Sequence edits in a minibinder against bacterial ribosomal protein bL21

The target was the large ribosomal subunit protein bL21: MAYAIFEDSGTQFKVEPGDVLEVDLRPVAEGTDTITFDKVLLISGDAGVKIGQPLVSGATVTAKLLGQIKDDKIFVERFTRRKGFHRRVGHRQKYLAIKIEAING

The starting design was a 68-residue minibinder: MEEILERYRSRLSEDQIEYFELMIRLIYEMIEEMGKRMSGKERREFTEELRREFELAIERAIEEAANQ

A model of the two together, with the target as the first chain:
């Protein structure tokens, strides 16, 4: 049974291969379909458990980029009459959806 | 796990102590989450391995600081 704990953007994630999760948005080069996390705090696999102090040297977690996810937008409904006037003020948080493919170390 | 860290506390920096305290919490959470899929024997063996590796990580941190 393989699993890892990695840190990204100040958050720790406990993952196994095949897990789908959301991470903070980041710049991704066009055409990128794989993201690698190199801040691995703990890894367990066939070779046993390794715990970092704070990082497990040489360990990575690779994931497939599934896409960008947007929260529901928030908007202020009309302050005036309906028809013909519609103003939206959207507040959006975006995340990247990823699927864990491999735990390397 | 706290008892393991306590044995080494005076030899660690405040940042290292903070990190290992976070790691203790993460390990307990992981054991709780993963232990649901384990037999009692498997869970005990997993917990013991984690305790050994936790202590080794502390020892490596102390050694690395001493050697650069």
């Amino acid at each position: 049974m393989a699993y890892a704990i990695f840190e990204d953007s100040g958050t720790q994630f406990k993952v196994e291969p095949g897990d789908v999760l959301e991470v903070d948005l980041r710049p991704v080069a066009e055409g990128t379909d794989t993201i690698t996390f190199d801040k691995v705090l703990l890894i367990s696999g066939d070779a046993g458990v390794k715990i970092g102090q704070p990082l497990v040297s040489g360990a990575t977690v690779t994931a497939k980029l599934l896409g960008q996810i947007k929260d529901d937008k928030i908007f202020v409904e009309r302050f005036t009459r309906r028809k013909g006037f519609h103003r939206r003020v959207g507040h959006r948080q975006k995340y990247l959806a990823i699927k864990i493919e491999a735990i390397n170390g | 796990m706290e008892e393991i860290l306590e044995r080494y506390r005076s030899r660690l920096s405040e940042d290292q102590i903070e990190y290992f305290e976070l790691m203790i919490r993460l390990i307990y959470e992981m054991i709780e989450e993963m232990g649901k899929r384990m037999s009692g024997k498997e869970r005990r063996e997993f917990t013991e391995e984690l305790r050994r590796e936790f202590e080794l990580a502390i020892e490596r941190a102390i050694e690395e600081a001493a050697n650069q």

The site combined hydrophobic strand residues of the target (Tyr3, Ile5, Leu41, Leu42, Val49 and Ile51) with polar Gln12, Lys14 and Glu16 and a loop containing Gly52, Gln53 and Pro54. The binder met it with helices 2 and 3. All structures and binding changes described here were computed, not measured. Each step edited the best design so far, called the template.

Step 1 changed tyrosine 19 to asparagine, phenylalanine 20 to serine and arginine 37 to tryptophan in helix 2. Both rings had rested on the target loop, with Tyr19 hydrogen-bonded to its backbone, and Arg37 had paired with target Glu16. The combination was predicted to be severely damaging. No reliable pose emerged, possibly because the smaller residues left the loop unsupported.

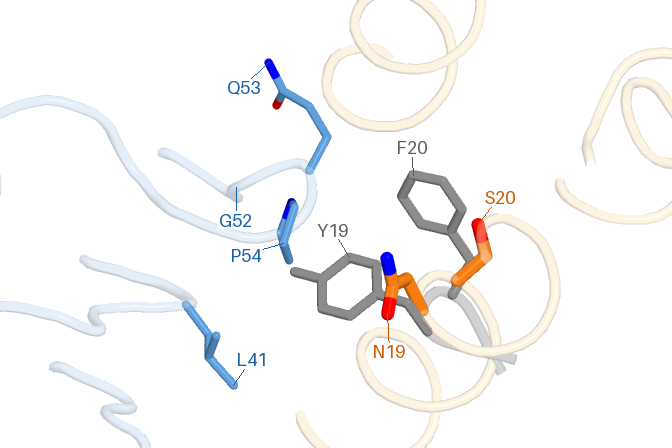
Tyrosine 19 to asparagine and phenylalanine 20 to serine, overlaid on the earlier pose, with old side chains gray, new ones orange and target Leu41, Gly52, Gln53 and Pro54 blue. In every panel, a dashed line is a polar contact in that particular model; some don't hold up in repeat predictions, and the text doesn't count them.

Step 2 changed tyrosine 19 to isoleucine, leucine 26 to threonine and glutamate 33 to proline. Tyr19 had held the loop, Leu26 had contacted target Ile5 and Gln12, and Glu33 had grazed target Lys14. The modelled interaction became far weaker, with no dependable placement of the binder. Lost loop bonds or distortion of helix 2 by proline could have contributed.

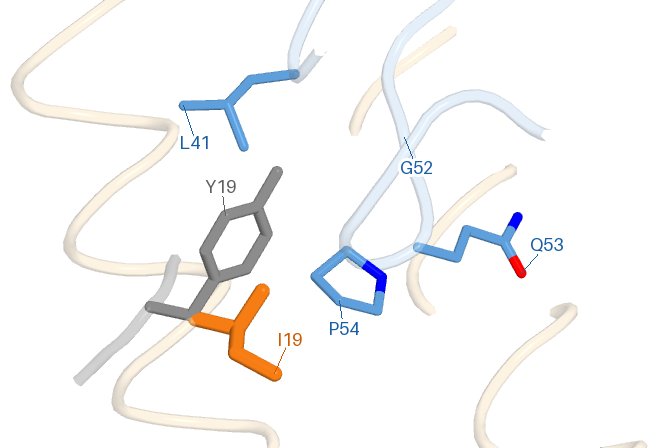
Tyrosine 19 to isoleucine, beside target Leu41, Gly52, Gln53 and Pro54.

Step 3 changed only leucine 26 to tyrosine, at the contact with target Ile5 and Gln12. This was predicted to destabilize the complex greatly. Tyr26 kept both partners and hydrogen-bonded to Gln12, but binder Arg60 lost its hydrogen bond to target Gln53. The larger ring may have shifted the binder.

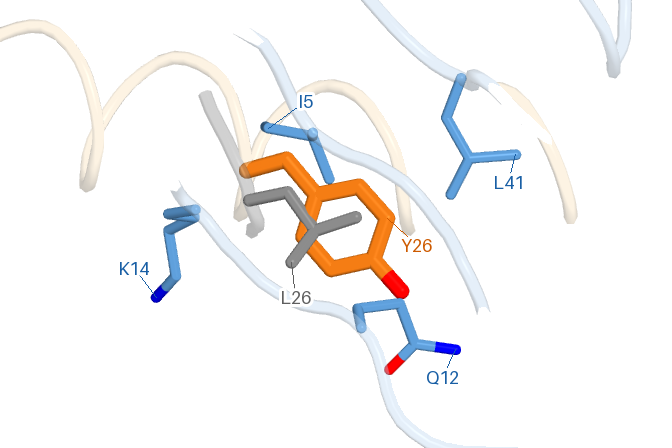
Leucine 26 to tyrosine, with target Ile5, Gln12, Lys14 and Leu41.

Step 4 changed leucine 50 to phenylalanine in helix 3, where leucine had touched target Val49. The modelled interaction got weaker. Phe50 lay against target Tyr3 instead, and although some contacts formed elsewhere, binder Met23 lost target Ile51, binder Met30 lost target Leu42, and binder Glu49 lost its bond to the target Val49 backbone. Fitting the ring apparently required a less favorable pose.

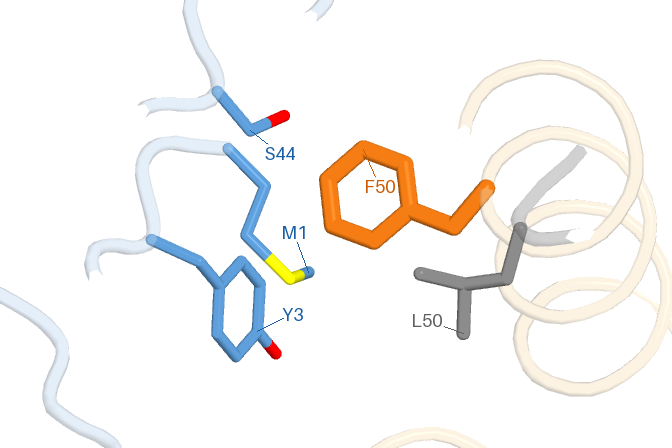
Leucine 50 to phenylalanine near target Met1, Tyr3 and Ser44, with the old binder overlaid on the new pose.

Step 5 changed methionine 34 to glutamate, at a helix 2 position that had covered target Met1 and Tyr3. The edit was predicted to be tolerated, without gain. Glu34 formed a salt bridge with target Lys14, but binder Glu29 lost its own, and repulsion from target Glu16 may have offset any remaining benefit.

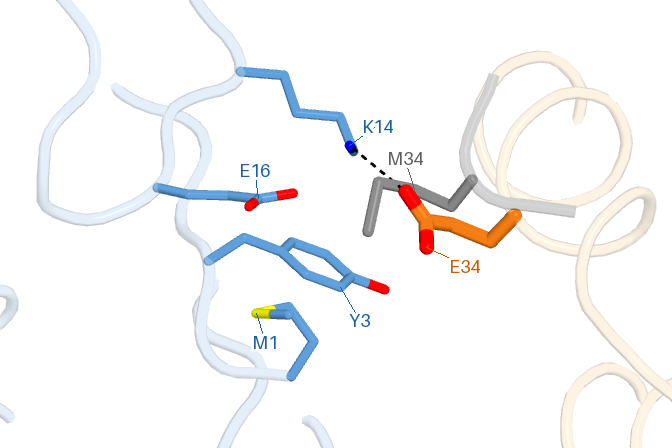
Methionine 34 to glutamate, with target Met1, Tyr3, Lys14 and Glu16.

Step 6 changed glutamate 18 to alanine, at a helix 2 position with no persistent target contact. Predicted binding was essentially unchanged, probably because alanine also stayed clear of the target. The starting design remained the template.

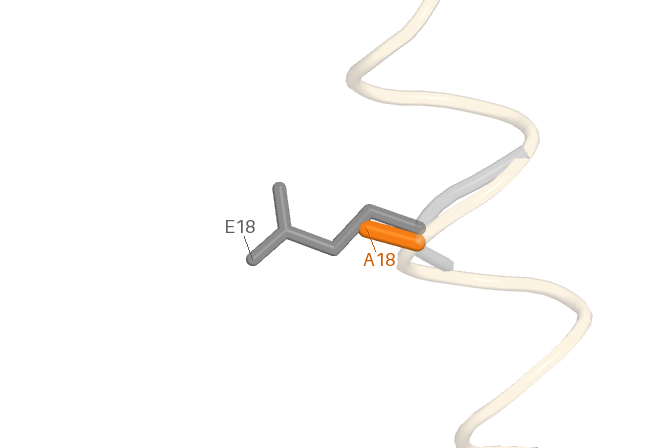
Glutamate 18 to alanine, with no target residue near enough to draw.

Step 7 changed phenylalanine 46 to methionine in helix 3, where the ring had only brushed target Ser44 and Val49. The edit was predicted to be advantageous and entered the template. Met46 reached target Tyr3, and binder Met30 and Met38 gained contacts with target Ile5 and Met1, respectively, although binder Leu50 drew away from target Val49. A flexible side chain probably let helix 2 settle closer.

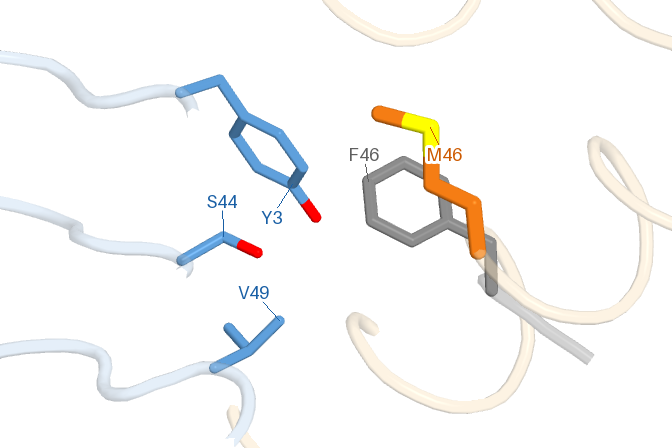
Phenylalanine 46 to methionine, with target Tyr3, Ser44 and Val49.

Step 8 changed tyrosine 19 to histidine. The tyrosine had hydrogen-bonded to the backbone of target Gly52 and Pro54. The modelled interaction got stronger, and the edit was kept. His19 retained the Gly52 bond and lay against Pro54, while binder Met23 reached target Leu42 and binder Glu33 formed a salt bridge with target Lys14. The smaller polar ring may have improved the overall fit while still holding the loop.

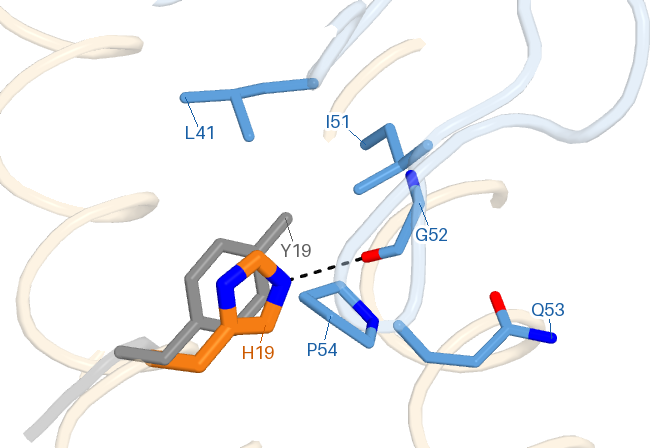
Tyrosine 19 to histidine, with target Leu41 and Ile51 through Pro54.

Step 9 changed leucine 50 to valine, glutamate 53 to isoleucine and phenylalanine 54 to leucine in helix 3. Glu53 had lain across target Val49 and Ile51, while the other two made only marginal contact. The set was predicted to be strongly damaging. Ile53 kept both contacts and Val50 met target Val49, but helix 2 contacts rearranged, with binder Phe20 losing target Gln53 and binder Met23 losing target Leu41. Altered packing between the helices was a possible cause.

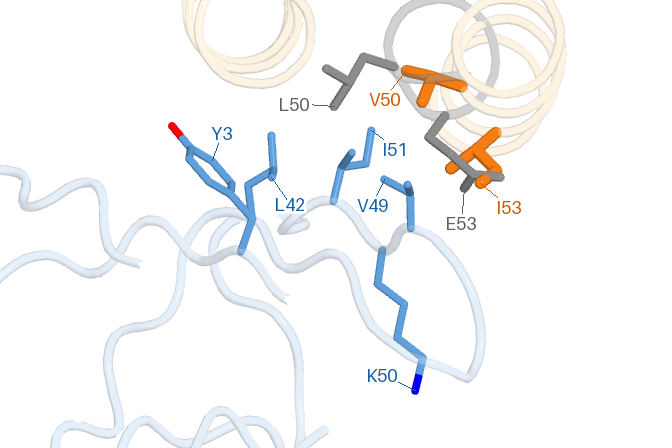
Glutamate 53 to isoleucine and leucine 50 to valine, near target Tyr3, Leu42, Val49 and Ile51.

Step 10 changed leucine 50 to phenylalanine in the updated template, where leucine skimmed target Tyr3, Leu42, Val49 and Ile51. This was predicted to destabilize the complex. The ring engaged Leu42 and Val49, but helix 2 lost contacts with target Met1 and Lys14, including the salt bridge from binder Glu33. These losses seemingly outweighed the local gain.

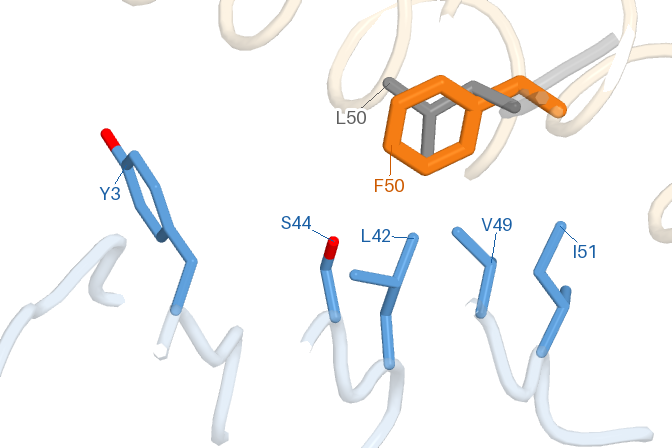
Leucine 50 to phenylalanine, among target Tyr3, Leu42, Val49 and Ile51.

Step 11 changed phenylalanine 20 to tyrosine, adding a hydroxyl to the ring against target Gln53. The modelled interaction stayed about as strong, and the edit was not kept. Tyr20 bonded to the target Gly52 backbone in place of binder His19, and binder Glu64 lost its bond to Gln53, suggesting an exchange with no net benefit.

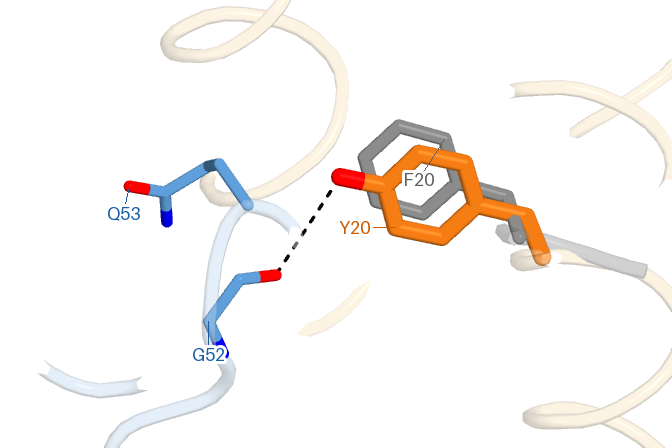
Phenylalanine 20 to tyrosine, beside target Gly52 and Gln53.

Step 12 changed leucine 50 to alanine, alanine 57 to tryptophan and glutamate 64 to glutamine in helix 3. Leu50 had made only glancing contacts, Ala57 had sat against target Ile51, and Glu64 had hydrogen-bonded to target Gln53. Predicted binding fell sharply, leaving no trustworthy pose. Crowding by tryptophan was a plausible cause, though it was not tested alone.

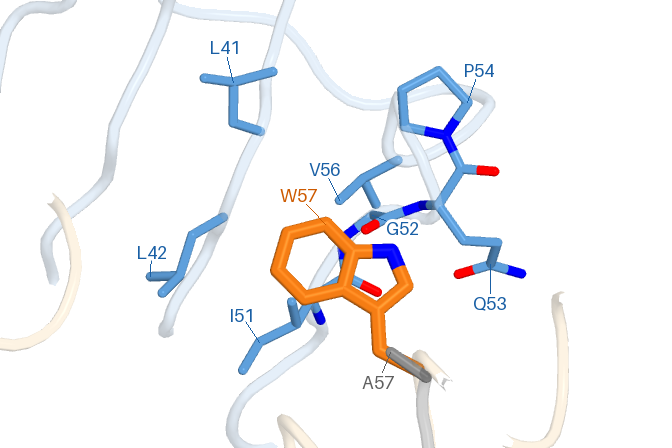
Alanine 57 to tryptophan, overlaid on the earlier pose near target Leu41, Leu42 and Ile51 through Pro54.

Step 13 changed methionine 30 to leucine in helix 2, over target Tyr3, Ile5 and Leu42. The edit was predicted to be tolerated but did not enter the template. Leu30 exchanged Ile5 for target Lys14 and kept the other contacts, so a similarly sized hydrophobic residue appeared to serve equally well.

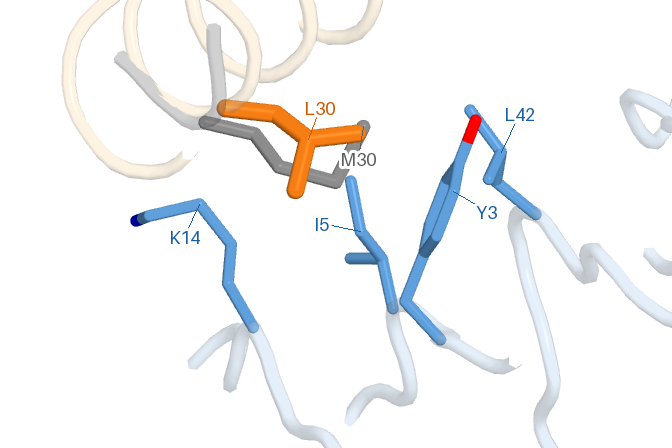
Methionine 30 to leucine, with target Tyr3, Ile5, Lys14 and Leu42.

Step 14 changed phenylalanine 20 to leucine, glutamate 33 to glutamine and alanine 61 to leucine. Phe20 and Ala61 had both touched target Gln53, and Glu33 had paired with target Lys14. The edits were predicted to destabilize the complex severely, and no credible pose remained. Reshaping the surface around Gln53 and removing the charge could both have mattered.

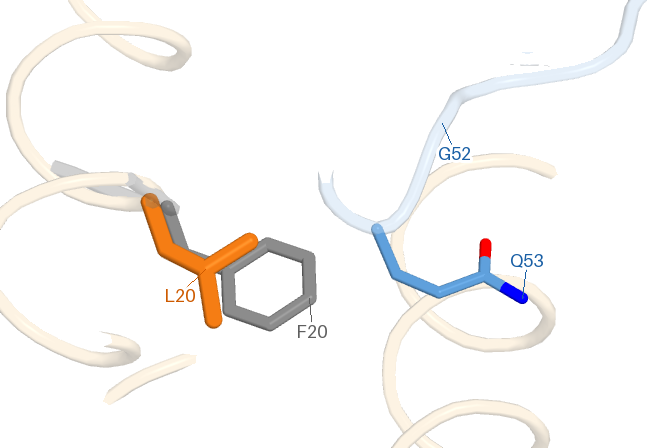
Phenylalanine 20 to leucine, overlaid on the earlier pose beside target Gly52 and Gln53.

Step 15 changed methionine 30 to leucine, methionine 34 to tyrosine and leucine 50 to phenylalanine. Met30 had covered target Tyr3, Ile5 and Leu42, Met34 had touched target Met1, Tyr3 and Glu16, and Leu50 had made little contact. Together the edits were predicted to stabilize the complex, and all entered the template. Leu30 added target Lys14 to its contacts, and Phe50 met target Val49. Tyr34 lay against target Tyr3 and hydrogen-bonded to target Lys14 and Glu16, while binder Glu29 lost its salt bridge. Leu30 alone had been neutral and Phe50 alone unfavorable, so the gain could have come from Tyr34 or from the residues fitting together.

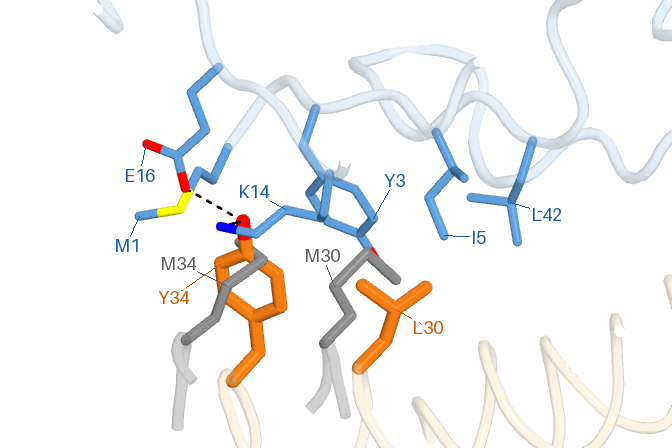
Methionine 30 to leucine and methionine 34 to tyrosine, with target Tyr3, Ile5, Lys14, Glu16 and Leu42.

Step 16 changed alanine 57 to glutamate, where the methyl group had rested on target Ile51. The modelled interaction became much weaker, and the binder could not be placed reliably. This close hydrophobic contact probably had no room for a longer, charged side chain.

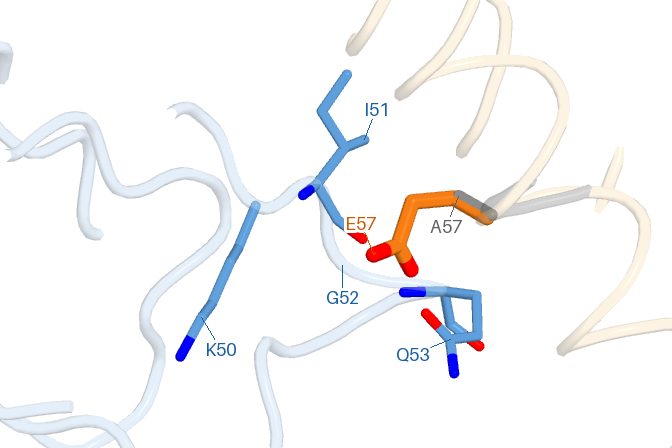
Alanine 57 to glutamate, overlaid on the earlier pose near target Lys50 through Gln53.

The best design came from step 15 and carried His19, Leu30, Tyr34, Met46 and Phe50. Its predicted interaction was far stronger than that of the starting design, with a confidently modelled interface. Its sequence was: MEEILERYRSRLSEDQIEHFELMIRLIYELIEEYGKRMSGKERREMTEEFRREFELAIERAIEEAANQ

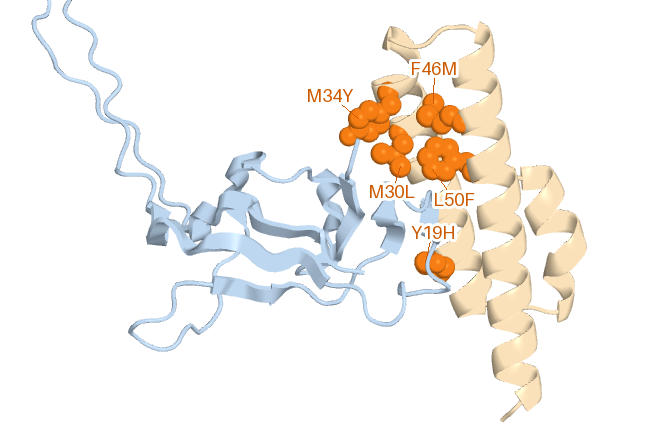
The final complex, with the target pale blue, the binder pale orange and side chains differing from the start as orange spheres.

Overall, the predictions favored a binder that covered the target's hydrophobic strands with medium-sized nonpolar residues at positions 23, 26 and 30 and a small alanine at 57. At the target loop, they favored a compact hydrogen-bonding ring at binder position 19 and an aromatic residue at 20, with binder Arg60, Ala61 and Glu64 surrounding target Gln53. Binder Glu49 and Glu53 lay along target Val49, while binder Glu33 paired with target Lys14 and binder Tyr34 bonded to both Lys14 and target Glu16. Flexible methionine was preferred to phenylalanine at 46, and phenylalanine at 50 was favored only alongside Leu30 and Tyr34. The predictions argued against tyrosine at 26, glutamate at 57 and, less certainly because other edits accompanied them, non-aromatic residues at 19 or 20 and proline in helix 2.